The target is a calponin-homology (CH) domain-containing protein from Amniota.

Target sequence: MEPESLYNLLQAPGKVDPPAAETLAQGEKRKYLPPTSRKDPRFEELQKALMEWINTELLPEHIVVRSLEEDMFDGLILHHLFQKLAGLKLNVEEIALTSASQRRKLTVVLEAANKSLQVQESQAKWSVESIFNKDLLATLHLLVALAKRFQPSLPLPANVQVEVITMESTKSGLKSEKSVEQLTECR

Starting binder: NNDDEDAAEDAREERFLRGMLEMSEREMAMYKRRGGREGEREYHAWRRVFIESYMRLVRVLPRME

Modelled complex:
């Protein structure tokens, strides 16, 4: 079984067909992380290092992150993590079972995080909507920023970058563009 | 069909997990009030149930309002 055969055919010119394409509204942009990027050893190392860090910090709460892509969207982990790192308490309920409450929690957490990181919302590489929609790269940007601010001694792999495909539904059809996204600094 | 069966299974899982969430929250509150070595031990045991139930629940709930 060749590991690249079918997926490479799907990556042929104009043939990026992730689930996001089926739900993409007119003018909406969606990022797609191709399998080669997902399998990049340095990308996997970064995710593992961040998950190990979070799981260590949140051990007293019995919170275990098993997937940065699937487990961060509702705000539970970011809520506890930021409170632990910053040594403060935020005025939000611990559990959030509706989309509205999850977005509200993310809003409170990200506003506090952006303040501590001295990042303007318009310049941040993350947002309430990107985190809620499980944008893994936005989530990683936020986590790297938090690690750099609150635990700069944390050994994260340097110069991690990945290829990203951005898709946009336009009046003339689906448009895609490849780019490289830098997740950690060169050092 | 498969969509109807999946929806019914999710609804059963949701009911179960909401029950577990409510029960574990009550038990946590009770043992936190009791305190002591036994209270602390039982609080943490129920907290693990609470967190697991919550994290499973958000995966089966619809993501739209």
């Amino acid at each position: 079984m060749e590991p690249e055969s079918l997926y490479n055919l799907l990556q042929a010119p104009g043939k990026v067909d992730p689930p996001a394409a089926e739900t993409l509204a007119q003018g909406e942009k969606r990022k797609y992380l191709p399998p080669t990027s997902r399998k990049d050893p340095r990308f996997e190392e970064l995710q593992k290092a961040l998950m190990e860090w979070i799981n260590t910090e949140l051990l007293p709460e019995h919170i275990v992150v098993r997937s940065l892509e699937e487990d961060m969207f509702d705000g539970l982990i970011l809520h506890h993590l930021f409170q632990k790192l910053a040594g403060l308490k935020l005025n939000v309920e611990e559990i959030a079972l509706t989309s509205a409450s999850q977005r509200r929690k993310l809003t409170v957490v990200l506003e506090a995080a952006n303040k501590s990181l001295q990042v303007q919302e318009s310049q941040a590489k993350w947002s309430v909507e990107s985190i809620f929609n499980k944008d893994l790269l936005a989530t990683l940007h936020l986590l790297v920023a938090l690690a750099k601010r609150f635990q700069p001694s944390l050994p994260l792999p340097a110069n991690v970058q990945v290829e990203v495909i951005t898709m946009e539904s336009t009046k003339s059809g689906l448009k895609s563009e490849k780019s490289v996204e830098q997740l950690t600094e060169c050092r | 069909n498969n969509d109807d069966e999946d929806a019914a299974e999710d609804a059963r899982e949701e009911r179960f997990l909401r029950g577990m969430l409510e029960m574990s929250e009550r038990e946590m509150a009770m043992y936190k009030r009791r305190g002591g070595r036994e209270g602390e031990r039982e609080y943490h045991a129920w907290r693990r149930v609470f967190i697991e139930s919550y994290m499973r629940l958000v995966r089966v709930l619809p993501r739209m309002e």

All structures and changes in binding described here are predicted, not measured.

The first mutant puts isoleucine in place of the binder's Arg48, phenylalanine in place of Ile51 and serine in place of Glu65. Arg48 and Ile51, on the second helix, lie against the target's His62 and Ile63, while Glu65, in the tail, meets its Ser99 and Ala100. The combination is predicted to harm binding. No reliable pose emerges, so the cause cannot be located.

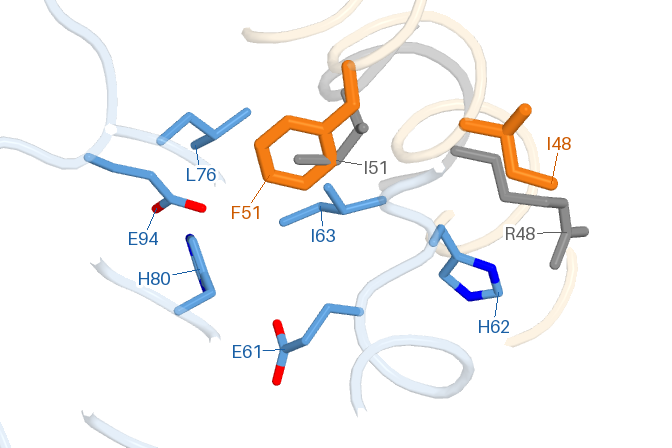
Phenylalanine at 51 and isoleucine at 48 near the target's His62 and Ile63, with old side chains gray, new ones orange and target residues blue. Each close-up shows one of several predicted models, with close polar atoms joined by dashes; the text follows the consensus of the predictions, so the two can differ.

Next comes tyrosine in place of Phe50, which rests on the target's Ile95. Under this mutation, predicted binding is better. The ring keeps its contact, and elsewhere the binder's Met20 reaches the target's Leu6 and Leu10, and Ala45 its Pro3. The hydroxyl shows no hydrogen bond to the target, so the benefit may come from altered seating. This mutant becomes the working design.

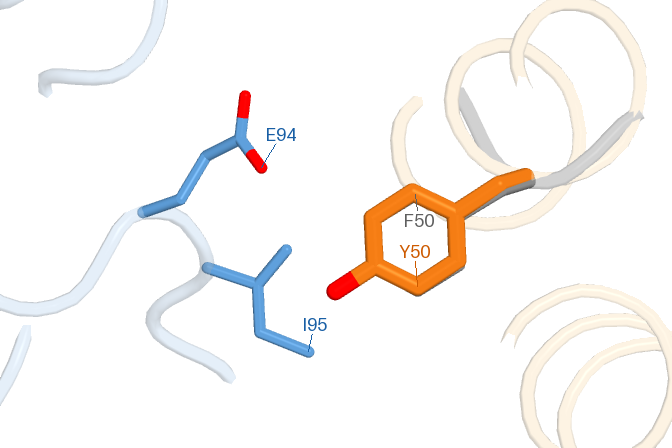
Tyrosine in place of Phe50 beside the target's Glu94 and Ile95, with the earlier binder overlaid.

Alanine in place of Glu9, on the first helix, removes a side chain that grazes the target's Lys15. Engagement with the target likely remains steady. Alanine makes no lasting contact, suggesting that the glutamate contributes little here. The working design stays.

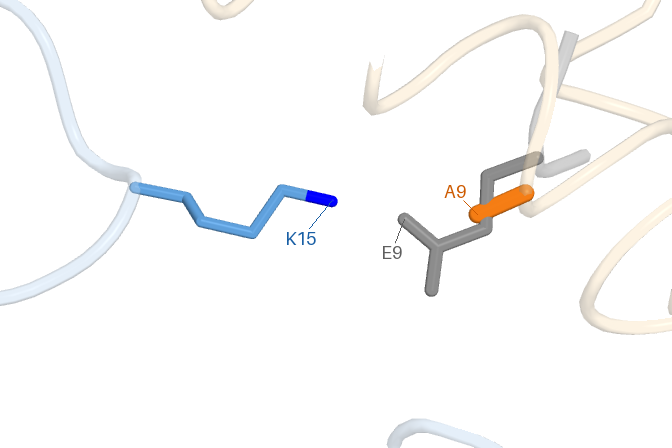
Alanine in place of Glu9 near the target's Lys15.

Phenylalanine in place of Arg47 comes with aspartate in place of Glu52 and glutamate in place of Arg59. All three original residues form salt bridges with the target: Arg47 with Glu61 and Glu94, Glu52 with Arg66, and Arg59 with Asp71. The mutant is expected to lose much affinity and is discarded. Its pose is uncertain, but removing, shortening and reversing charged side chains could each disrupt a pairing.

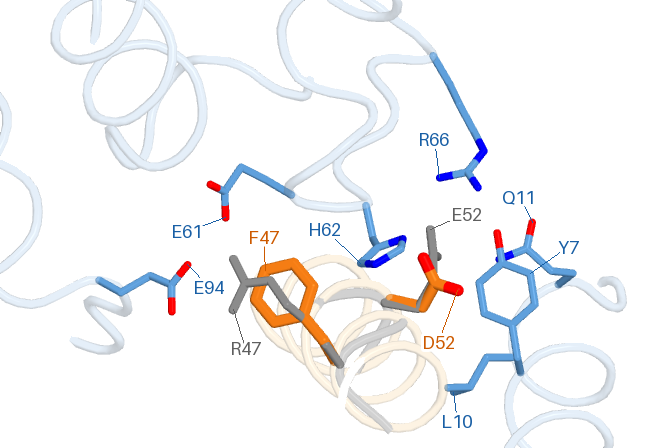
Aspartate at 52 and phenylalanine at 47, overlaid on the earlier pose near the target's Arg66, Glu61 and Glu94.

Another mutant has leucine in place of Met23, phenylalanine in place of Leu57 and proline in place of Leu61. Met23 brushes the target's Leu6, and both leucines lean on its Leu97. The set is predicted to be very harmful and yields no dependable pose. Proline may distort the second helix, though its effect is not isolated.

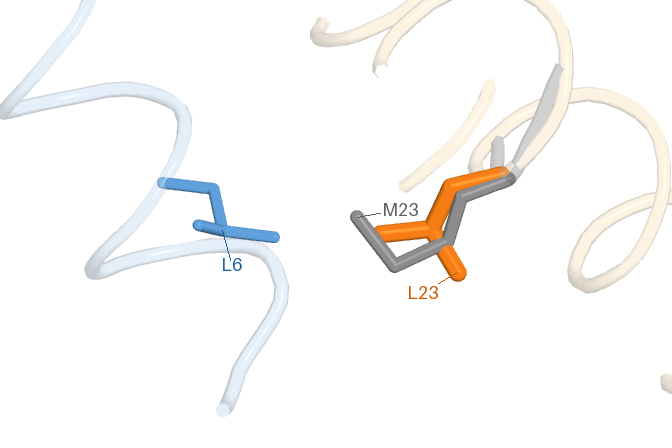
Leucine in place of Met23, overlaid on the earlier pose near the target's Leu6.

Phenylalanine in place of Leu21 accompanies aspartate in place of Ala29 and tyrosine in place of Trp46. Leu21 skims the target's Ile95 and Leu97, Ala29 has no stable partner, and Trp46 covers the target's Pro3 and Leu6. Predicted binding is essentially unaffected. Phe21 settles on Ile95 while Tyr46 loses its hold, so gain and loss may cancel. None of these mutations is kept.

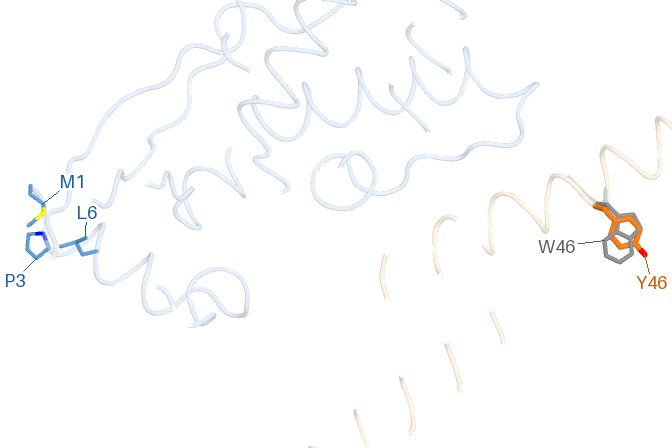
Tyrosine in place of Trp46 near the target's Met1, Pro3 and Leu6.

Asparagine in place of Glu13 joins phenylalanine in place of Tyr54 and lysine in place of Leu61. Glu13 hardly reaches the target's Lys15, and Leu61 contacts its Leu97. Tyr54 nestles among the target's Leu76, Ile95 and Leu97, hydrogen-bonding to Asp74 and the Ala96 backbone. Engagement likely fades sharply. There is no trustworthy pose, but losing the hydroxyl and placing a charge beside Leu97 are both plausible causes.

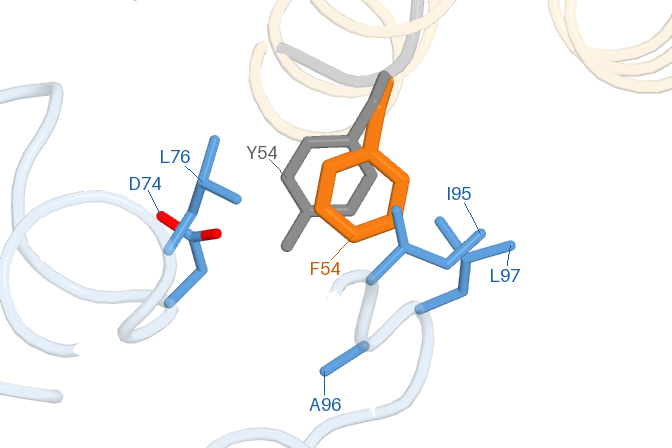
Phenylalanine in place of Tyr54, overlaid on the earlier pose among the target's Asp74, Leu76, Ile95, Ala96 and Leu97.

Along the second helix, methionine goes in place of Ala45, and arginine in place of both Met55 and Pro62. Ala45 touches the target's Pro3, Met55 its Asp71 and Leu76, and Pro62 nothing consistently. The mutant is expected to gain considerable affinity.

Met45 now spans the target's Pro3 and Glu4. Arg55 still lies on Leu76 but adds a salt bridge to Asp71 and a hydrogen bond to the Val64 backbone. Arg62 takes over contacts with the target's Phe73 and Phe132 backbone from the binder's Arg63, which shifts to the target's Lys15. Arginine's long stem and charged tip probably suit these mixed surfaces, despite the target's nearby Arg66 and Lys134, and removing proline may steady the helix. No single mutation can be credited, and all three enter the working design.

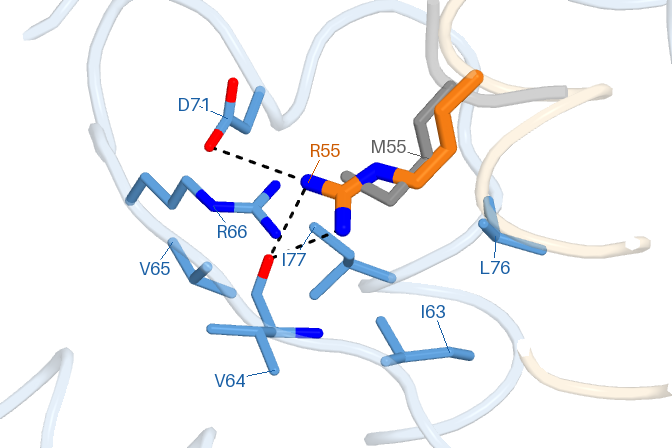
Arginine in place of Met55 among the target's Val64, Arg66, Asp71 and Leu76.

Glutamine in place of Tyr54 alters only the residue that links the target's Asp74 and Ala96 with the surrounding hydrophobic side chains. The mutation is predicted to be severely harmful. Glutamine retains just the Ile95 contact and neither hydrogen bond. The site apparently needs a ring to fill it, and perhaps the hydroxyl as well, so tyrosine stays.

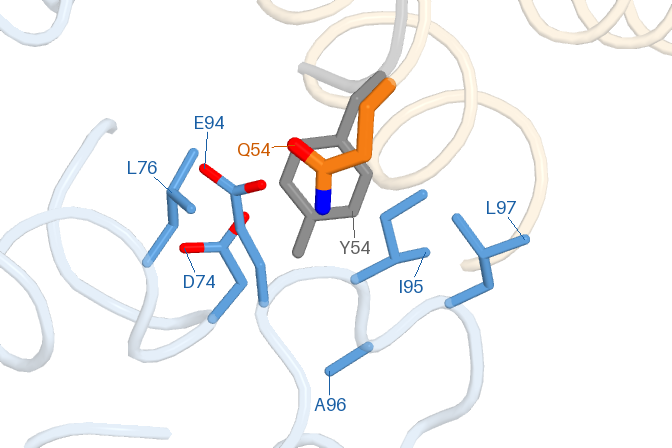
Glutamine in place of Tyr54 near the target's Asp74, Leu76, Ile95 and Leu97.

Isoleucine in place of Val49 enlarges a side chain facing the target's Pro3, Leu6 and Tyr7. Modelled binding is about the same. Isoleucine also reaches Leu10, but the extra contact seems to add little, and valine is retained.

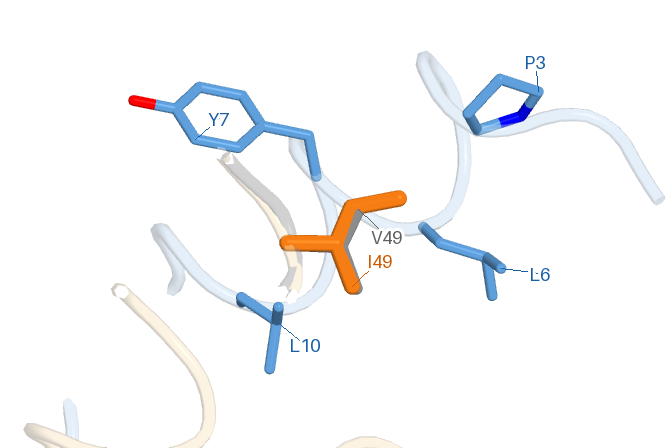
Isoleucine in place of Val49 against the target's Pro3, Leu6, Tyr7 and Leu10.

Lysine in place of Glu9 reverses a charge that, in the current working design, pairs with the target's Lys15. Engagement likely weakens. Lys9 finds no partner, and the binder's Asp10 and Arg63 also lose contacts with Lys15. Since alanine was tolerated earlier, repulsion may matter more than the missing salt bridge. Glutamate stays.

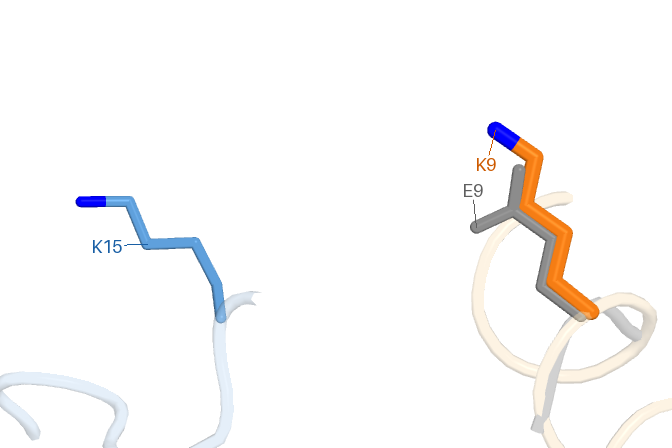
Lysine in place of Glu9 near the target's Lys15.

Valine in place of Met20 is combined with leucine in place of Trp46 and tryptophan in place of Arg48. Met20 contacts the target's Leu6 and Leu10, Trp46 its Pro3 and Leu6, and Arg48 its Tyr7 and His62. The mutant is expected to keep the affinity of the working design, which it does not replace. Packing thins at all three positions, suggesting that these contacts are secondary.

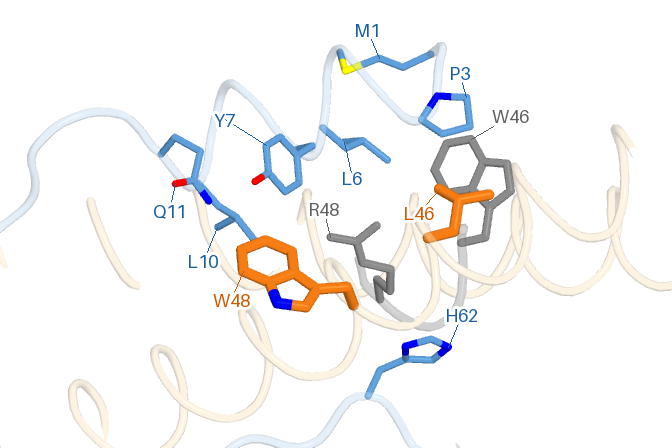
Tryptophan at 48 and leucine at 46 near the target's Pro3, Leu6, Tyr7 and His62.

Serine in place of Asp10 comes with tyrosine in place of Arg48 and glutamine in place of Glu65. Asp10 pairs with the target's Lys15, Arg48 lies against its Tyr7 and His62, and Glu65 hydrogen-bonds to its Ser99. The set is predicted to be inconsequential and is not adopted. Gln65 preserves the hydrogen bond, Tyr48 only grazes His62, and the binder loses salt bridges to Lys15 from positions 6 and 10. Those pairings appear dispensable.

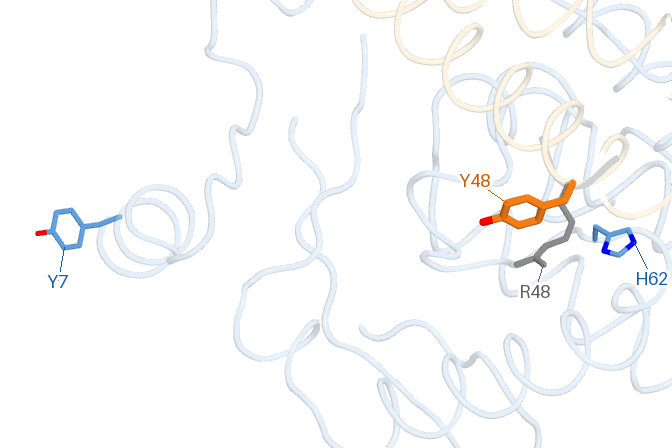
Tyrosine in place of Arg48 near the target's Tyr7 and His62.

Alanine in place of Leu61 trims a side chain resting on the target's Leu97. Under this mutation, predicted binding is worse. Alanine scarcely reaches Leu97, and the binder's Val58 loses contact with it too. Leucine is kept, its bulk probably needed to cover this hydrophobic patch.

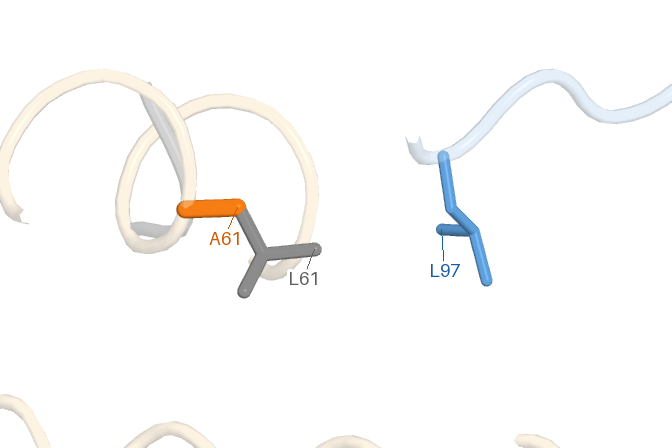
Alanine in place of Leu61 beside the target's Leu97.

Leucine in place of Val58 joins threonine in place of Leu61 and alanine in place of Arg62. Val58 touches the target's Phe73, Asp74 and Leu97, Leu61 shares Leu97, and Arg62 engages the target's Phe73 and Phe132 backbone. Engagement likely falls steeply. Leu58 leaves Leu97, Thr61 barely meets it, and Ala62 has no steady contact. This end of the helix seems to lose its grip, and the mutant is rejected.

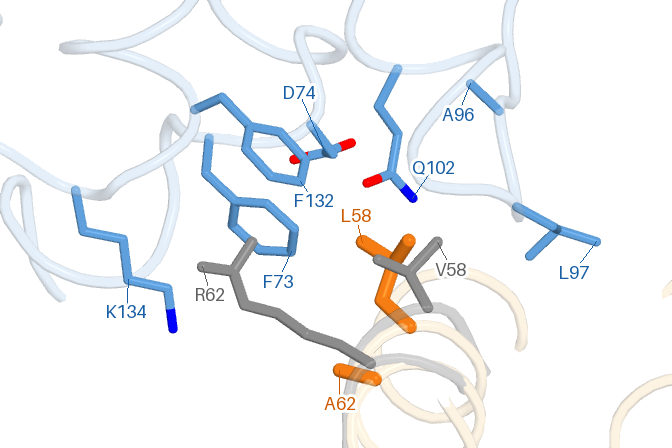
Leucine at 58 and alanine at 62 near the target's Phe73, Asp74, Leu97 and Phe132.

Glutamine in place of Arg47 accompanies lysine in place of Arg48 and methionine in place of Arg63. Arg47 bridges the target's Glu61 and Glu94, Arg48 contacts its Tyr7 and His62, and Arg63 pairs with its Asp17. The mutant is expected to lose substantial affinity. No convincing pose results, but position 48 has tolerated larger changes, so the lost charges at 47 and 63 are likelier causes.

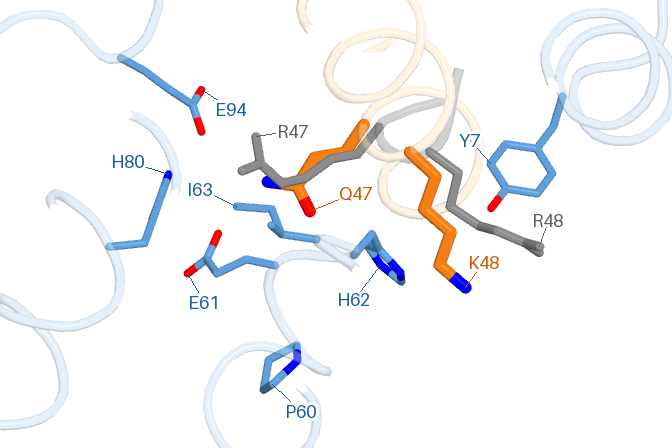
Glutamine at 47 and lysine at 48, overlaid on the earlier pose near the target's Glu61, His62 and Glu94.

The best design therefore carries Met45, Tyr50, Arg55 and Arg62, and is predicted to bind far better than the starting binder.

Final binder: NNDDEDAAEDAREERFLRGMLEMSEREMAMYKRRGGREGEREYHMWRRVYIESYRRLVRVLRRME

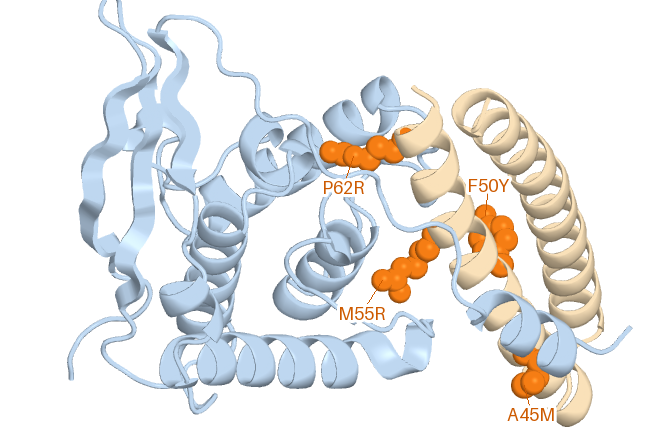
The final complex, with the target pale blue, the binder pale orange and the mutated side chains as orange spheres.

The predictions favor an interface carried by the binder's second helix. The clearest preferences are tyrosine at 54, hydrogen-bonded to the target's Asp74 and Ala96, tyrosine at 50 against its Ile95, and leucine at 61 on its Leu97, supported by Leu57 and Val58. Combined mutations also point to methionine at 45, arginine at 62 against the target's Phe73, and complementary charges: arginines at 47, 55, 59 and 63 facing its acidic residues, and glutamate at 52 facing its Arg66. Positions 20, 46, 48 and 49 allow some latitude. The changes to avoid are losing the ring at 54, shrinking the side chain at 61, stripping several salt bridges from the second helix, and placing a positive charge at 9 beside the target's Lys15.